The target is a GreA/GreB family elongation factor from Paenibacillus, possibly a single domain of it.

Target sequence: MSHSLHAAAVREEWIRQLLYFDENRYTLMEKLQAYALPERLEMEQLLIRYEQTLEELVAAAEETPPSVVLVGSRVMIRFEDTLDQERFVIALPDGGSLESGSISCLSPVGRALLLSRPGDKVKIRTPEERYEVTVLEHEFAPAVRLPRPIRRTV

Starting minibinder sequence: LIKQLKRLNLTIDTQDVYRVALYLRSLFDEGSDIYNELDKLIKKISEFLDVDEEEYYEGAEEVTEKIYENYPEVKEAVEEQ

This is the structural model for those sequences.
């Protein structure tokens, strides 16, 4: 893979995400205010760490793909209670997140996976239940950063 | 139906699942088993989100229609009730 073309495309995507968070900060903060204090503070801190990570990646002018899960990552996980494996693409909150085939970075699975690495065991909390998953595989592919819905058959 | 909504909340933002649950509850008679199950879910989500139901009624049908379009198993589960 050509490192210079790949690196430029990856860096451009990280910059686009930084712009997204800056432009949508008000709306994102309103979404987070709806959560109870434990979750709200954790989500706020996650977004701060995420933006800081993107800034570091952009500044590093790095030659290798990131090892941590970002928005745009394809991630394979294993649910430890059933051993079922599933693959997701993580999307921005309003970038088609209600469509099948991708998950919002603010969803329980999506936010738990942000900044994780292959081999990590991650806990997922919903209003009803708690899960543990293992991150099996990760691929960041900026050329496929926003999955498109496939027309579903009835 | 409740199983499908819980699965949906793994990958869909909790605020949107809340809207879906609120809209769906309005379709069933008070006192029915399914109404009571939806009401229980709604109350747990209300506590998780620290919000009142009335803040989320607006737009609930629209969100549900988008969910039906992309998750037809949810619509099928509703129709089986």
């Amino acid at each position: 893979m050509s490192h210079s073309l790949h690196a430029a495309a990856v860096r451009e995507e990280w910059i686009r995400q930084l712009l997204y968070f800056d432009e949508n900060r008000y709306t994102l903060m309103e979404k987070l205010q709806a959560y109870a204090l434990p979750e709200r503070l954790e989500m706020e801190q996650l977004l701060i760490r995420y933006e800081q990570t993107l800034e570091e990646l952009v500044a590093a002018a790095e030659e290798t793909p990131p090892s941590v899960v970002l928005v745009g990552s394809r991630v394979m996980i294993r649910f430890e209670d059933t051993l079922d494996q599933e693959r997701f693409v993580i999307a921005l909150p309003d970038g088609g997140s209600l469509e099948s085939g991708s998950i919002s970075c603010l969803s329980p699975v999506g936010r738990a996976l942000l900044l994780s690495r292959p081999g990590d065991k991650v806990k997922i909390r919903t209003p009803e239940e708690r899960y543990e998953v293992t991150v099996l595989e990760h691929e960041f592919a900026p050329a496929v950063r926003l999955p498109r819905p496939i027309r579903r058959t009835v | 139906l409740i199983k499908q909504l819980k699965r949906l909340n793994l990958t869909i933002d909790t605020q949107d699942v809340y809207r879906v649950a609120l809209y769906l509850r309005s379709l069933f008679d008070e006192g029915s088993d399914i109404y009571n199950e939806l009401d229980k879910l709604i109350k747990k989500i209300s506590e998780f989100l620290d919000v009142d139901e009335e803040e989320y009624y607006e737009g609930a049908e629209e969100v549900t229609e988008k969910i039906y379009e992309n998750y037809p198993e949810v619509k099928e589960a509703v129709e089986e009730q």

All structures, and every rise or fall in binding, come from computation and have not been checked by experiment.

## Mutant 1: V51->W

With V51->W, computed binding goes down sharply from the starting design, our current lead. V51 sits in a binder loop and rests against the target's A34. With tryptophan there, the binder has no reliable predicted placement. The large indole may not fit a space that suits valine.

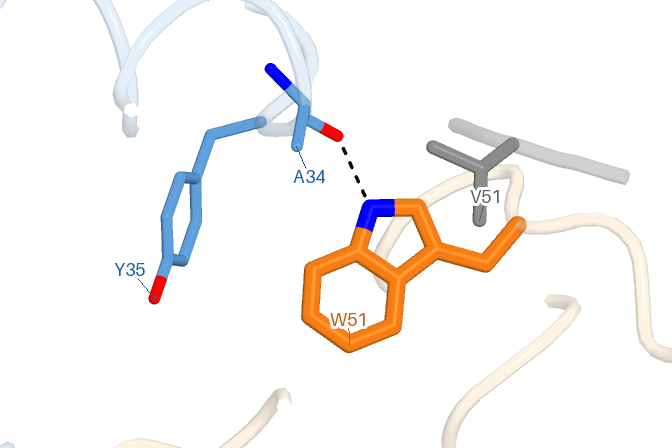
V51->W near target A34 and Y35, with the old side chain in gray, the new one in orange and target residues in blue. Throughout, dashed lines are the polar contacts of just the one model drawn; the text follows the consensus of the predictions, so the two can differ.

## Mutant 2: Y71->P

Y71->P comes out behind the current lead in the prediction. The binder's loop tyrosine lies against target E99 and S100, whereas proline makes no lasting contact, and binder K44 also loses touch with target E128. Proline offers less surface and restricts the backbone, either of which could explain the setback.

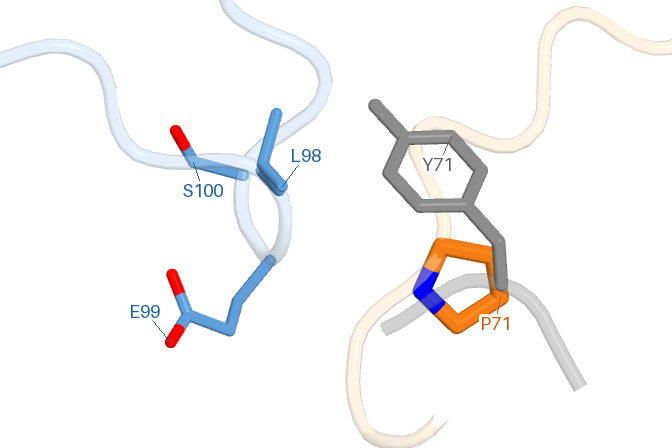
Y71->P with target L98, E99 and S100.

## Mutant 3: L10->F and N70->S

Together, L10->F and N70->S score far below the current lead in predicted binding. L10, in the binder's first helix, nestles against target V109 and Y131 and shares a backbone hydrogen bond with V109. Binder N70, in helix 5, touches target E99. The mutant cannot be placed with confidence. Crowding by phenylalanine is plausible, but the shorter serine could also be responsible.

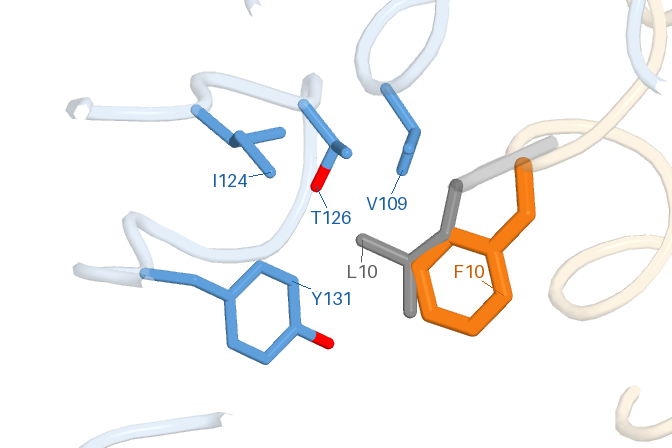
L10->F among target V109, I124, T126 and Y131.

## Mutant 4: P72->T

Computed binding drops steeply with P72->T. This proline, in binder helix 6, has no persistent contact with the target, yet the modelled complex becomes uncertain without it. The contacts do not explain this; proline may help set the binder's local shape.

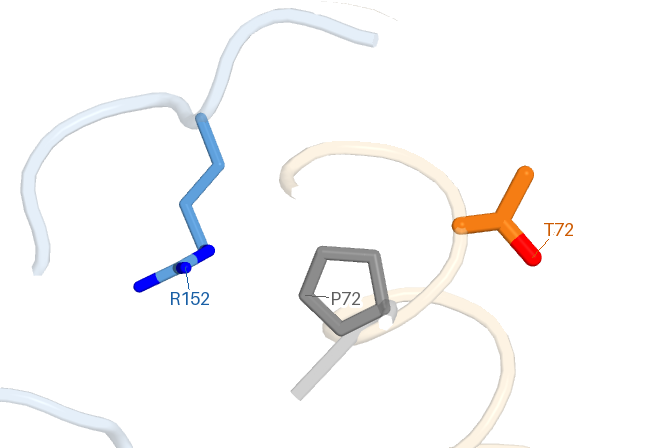
P72->T near target R152, with the mutant laid onto the earlier design's pose.

## Mutant 5: T11->D

T11->D comes out ahead in the prediction and becomes the current lead. In binder helix 1, threonine touches target F88 and I103, while aspartate keeps only I103. Elsewhere, binder N70 gains a hydrogen bond to the backbone of target L98. A carboxylate is an unlikely partner for a hydrophobic patch, so the benefit may come from a shift in how the binder sits.

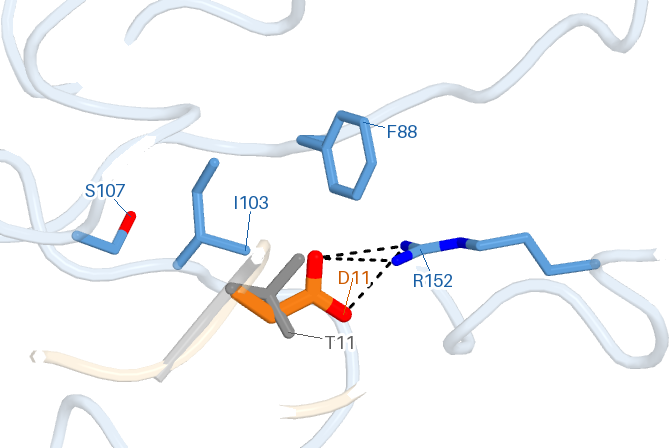
T11->D with target F88, I103, S107 and R152.

## Mutant 6: T14->F and N70->W

The pair T14->F and N70->W falls far behind the current lead in the prediction. T14, in binder helix 2, lies against target Y35 and P127. Binder N70 touches target E99 and hydrogen-bonds to the backbone of L98 and S100. No dependable binding arrangement emerges for the mutant. Both replacements put large rings where small polar groups fit, and either could be disruptive.

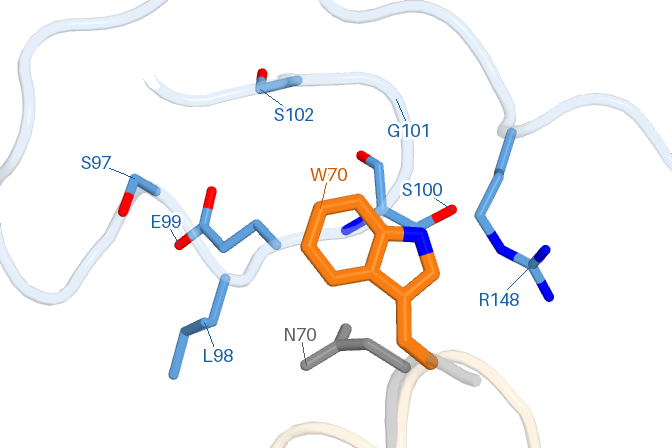
N70->W beside the target stretch from S97 to S102, with the mutant laid onto the earlier design's pose.

## Mutant 7: L41->A

L41->A sends computed binding far down. The leucine, in binder helix 3, leans on target E128, and with alanine the binder's position becomes unclear. A methyl group may be too short to reach the target or to support neighbouring binder side chains.

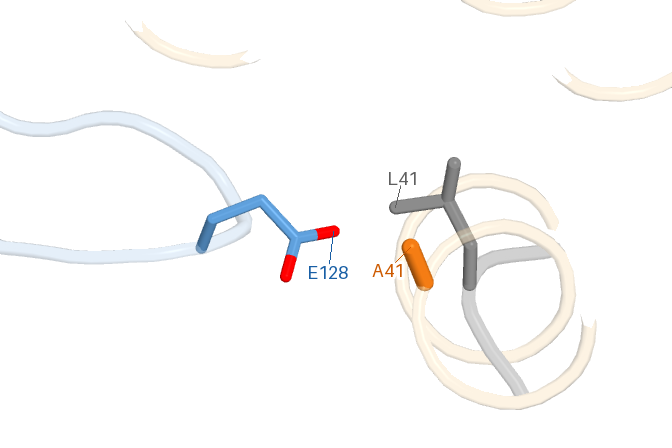
L41->A opposite target E128.

## Mutant 8: R7->K

In predicted binding, R7->K scores below the current lead. Here the arginine in binder helix 1 has no stable target partner, while the lysine's backbone hydrogen-bonds to target R152. Binder D11 gains a backbone hydrogen bond to target S107 and a salt bridge with R148. However, binder T14 loses contact with target Y35, and binder D50 loses its backbone hydrogen bond with target A34. These losses may outweigh the new bonds.

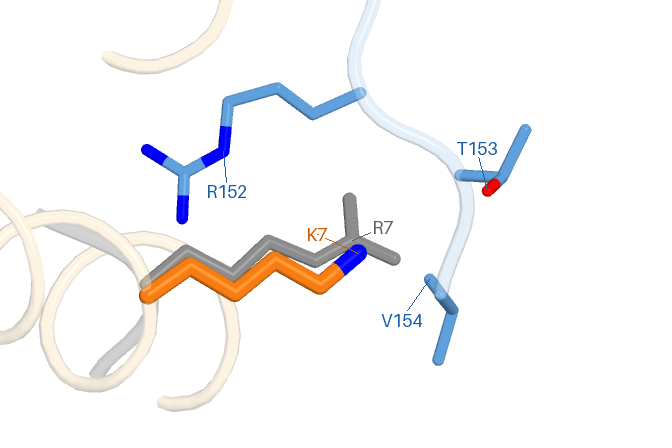
R7->K near target R152, T153 and V154.

## Mutant 9: K6->R and F48->L

Computed binding goes down heavily when K6->R is combined with F48->L. K6, in binder helix 1, touches target E128. F48, in helix 3, fits among target Y35, E39, T126 and P127 and shares a backbone hydrogen bond with A36. The mutant has no trustworthy modelled position. Since arginine preserves the charge, losing the broad aromatic ring seems the likelier cause, though neither replacement is tested alone.

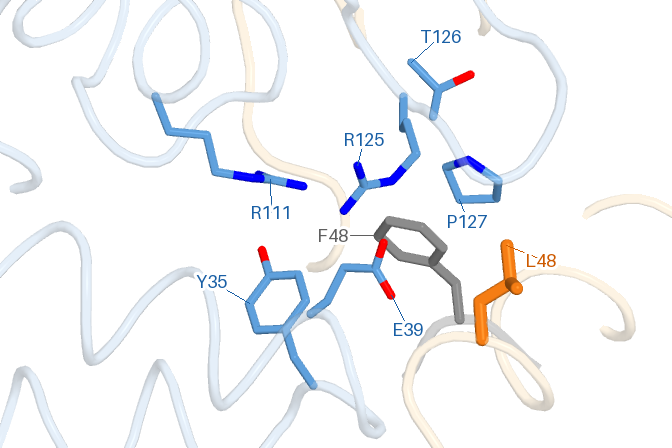
F48->L among target Y35, E39, T126 and P127, with the mutant laid onto the earlier design's pose.

## Mutant 10: N9->L

With N9->L, computed binding goes up, and the mutant takes over as the current lead. The asparagine in binder helix 1 only grazes target P108, T126 and P127. Leucine settles against P127 and E128, and its binder neighbour L10 gains contact with T126. A nonpolar side chain probably suits the proline ring and the carbon stem of the glutamate.

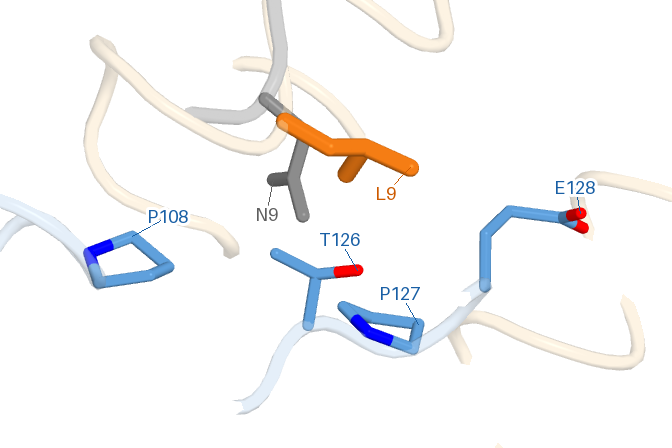
N9->L with target P108, T126, P127 and E128.

## Mutant 11: L9->Y and N70->T

The prediction puts L9->Y with N70->T behind the current lead. Tyrosine keeps leucine's contacts with target P127 and E128 and adds T126. Threonine retains the contact and backbone hydrogen bond with target L98 but lets go of E99. Binder R7 loses a salt bridge that it makes with target E86 in the current lead, and binder L41 parts from E128. The larger ring may displace the binder, but threonine's share is unknown.

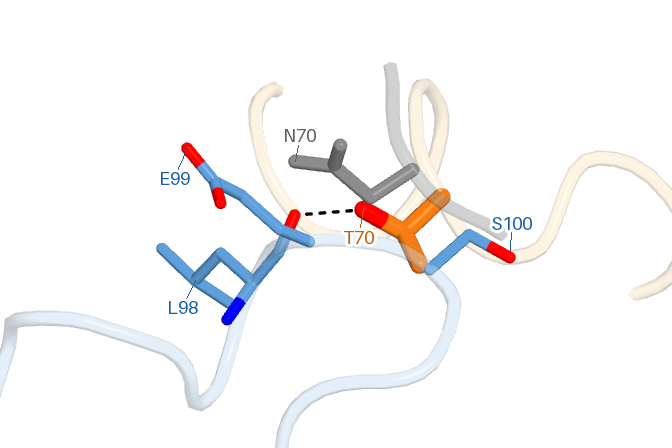
N70->T beside target L98, E99 and S100.

## Mutant 12: L9->A and Q15->L

L9->A with Q15->L leaves computed binding about level, so the current lead stays. Alanine merely brushes target P108 and T126. In binder helix 2, leucine still touches target A34 and Y35 but cannot make glutamine's hydrogen bond to the K31 backbone. Binder D13 gains a salt bridge with target K31, while binder K44 loses its bridge with E128 and binder D50 leaves A36. Gains and losses may cancel, and leucine at position 9 appears dispensable in this combination.

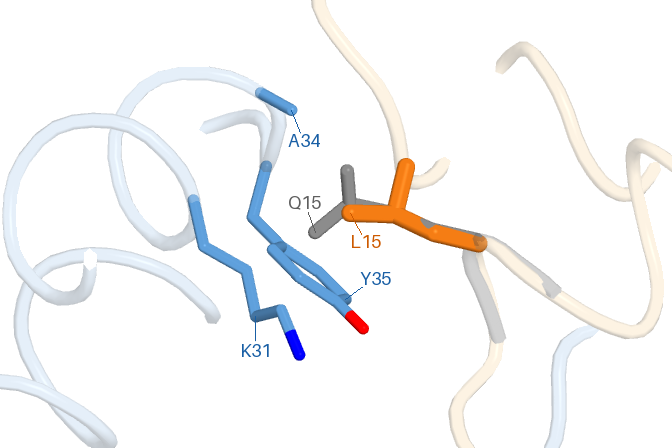
Q15->L near target K31, A34 and Y35.

## Mutant 13: D13->H and T14->M

Predicted binding for D13->H with T14->M scores far below the current lead. From a binder loop, D13 hydrogen-bonds to target S104 and the S107 backbone and touches L106. Binder T14 rests on target Y35 and hydrogen-bonds to it through its backbone. The mutant finds no convincing placement. Histidine may break the aspartate's bonds, or methionine may be too long; the pairing cannot tell us which.

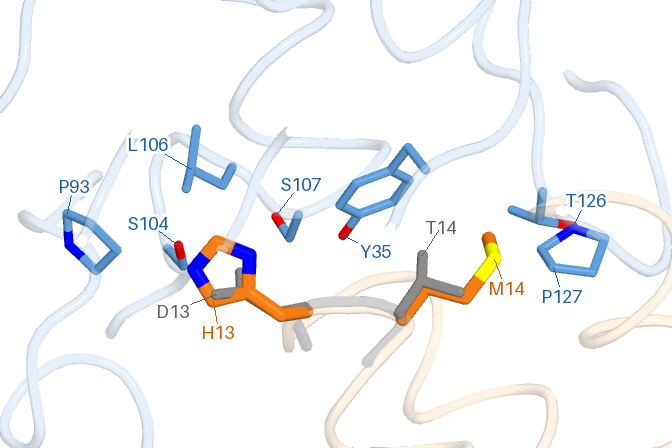
D13->H and T14->M near target Y35, S104, L106 and S107, with the mutant laid onto the earlier design's pose.

## Mutant 14: D11->I and L41->E

D11->I with L41->E comes out ahead in the prediction, making it the current lead. Binder D11 touches target I103 but sits near the similarly charged E86. Isoleucine removes that repulsion and covers both F88 and I103. Binder E41 trades leucine's contact with target E128 for a close approach of negative charges. Binder Q15 also loses contact with target Y35, and binder K44 no longer rests against E128.

The chemistry points to isoleucine as the source of the gain, although no mutant isolates it. Unlike alanine, glutamate is tolerated at position 41, perhaps because length matters there.

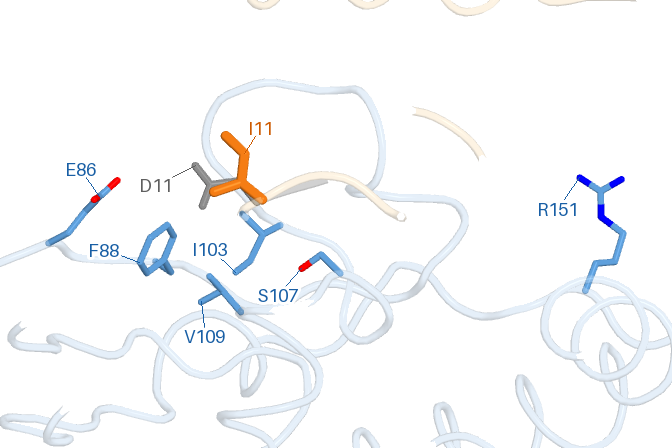
D11->I with target E86, F88, I103 and V109.

## Mutant 15: R7->V

Computed binding is essentially unchanged by R7->V, and the current lead is kept. Binder R7 forms a salt bridge with target E86, whereas valine has no regular partner. The bridge seems to add little, perhaps because water competes for both charges. The earlier setback with lysine is therefore hard to blame on losing arginine alone.

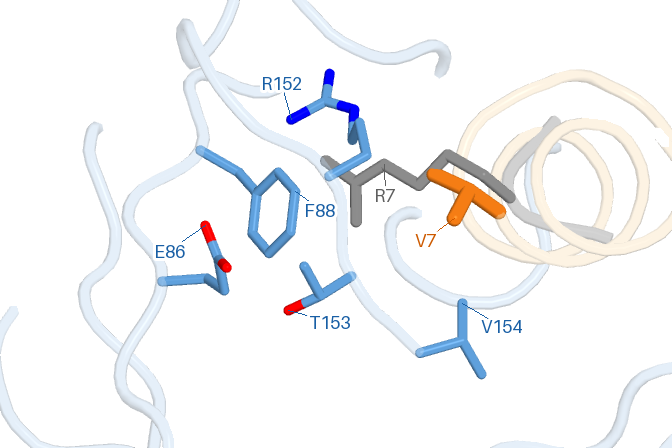
R7->V near target E86, F88 and R152.

## Mutant 16: K44->I

K44->I scores about even with the current lead in the prediction and is not carried forward. In binder helix 3, lysine's salt bridge with target E128 gives way to isoleucine lying against P127 and E128. Nonpolar contact may repay what the charge pair provided.

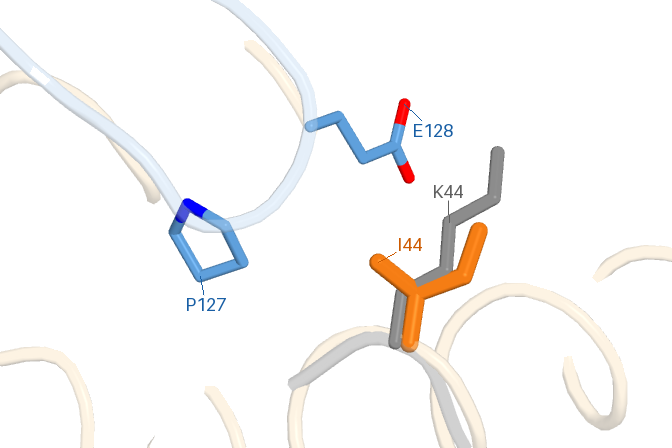
K44->I beside target P127 and E128.

## Mutant 17: D50->E

D50->E comes out neither ahead nor behind in the prediction, so the current lead stands. Both acids in this binder loop share a backbone hydrogen bond with target A34, and the longer glutamate also reaches A36. A bond between backbones can survive a side-chain change, which may explain the indifference.

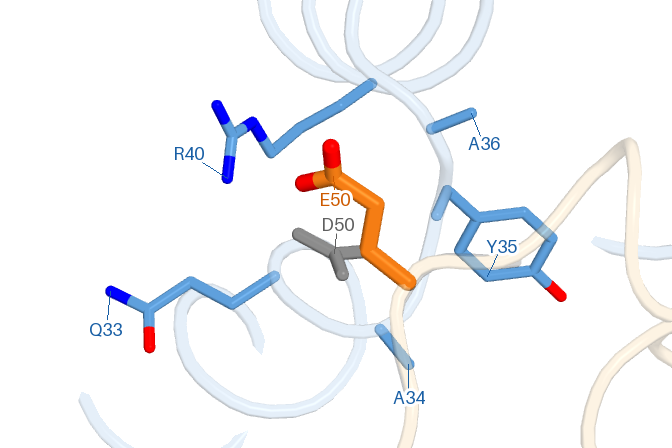
D50->E with target Q33, A34, Y35, A36 and R40.

## What the target wants

The best design is mutant 14, which differs from the start by N9->L, T11->I and L41->E and comes out far ahead of it in the prediction.

Final sequence: LIKQLKRLLLIIDTQDVYRVALYLRSLFDEGSDIYNELDKEIKKISEFLDVDEEEYYEGAEEVTEKIYENYPEVKEAVEEQ

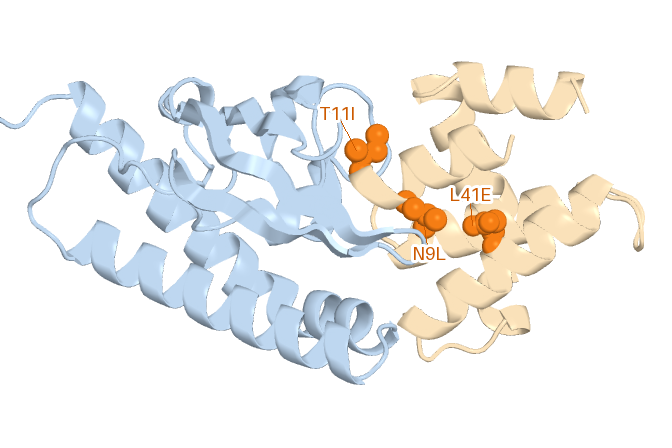
The whole final complex, with the target in pale blue, the binder in pale orange and side chains that differ from the start as orange spheres.

The predictions favor medium-sized nonpolar side chains along binder helix 1: L9 against target P127 and E128, L10 against F79, V109 and Y131, and I11 against F88 and I103. Of these, only L9 is credited by a single replacement.

They also favor keeping the binder's polar D13 beside target S104 and S107, small T14 at Y35, aromatic F48 against T126 and P127, and N70 at the L98 backbone. These positions change only in paired mutants, so their individual importance is inferred. Binder positions 44 and 50 tolerate the alternatives tried, and the salt bridges from R7 and K44 each appear replaceable.

The predictions disfavor tryptophan at binder position 51, alanine at 41, lysine at 7, proline at 71 and threonine in place of P72. Every mutant that adds an aromatic ring comes out behind, suggesting that this target prefers a close fit to extra bulk.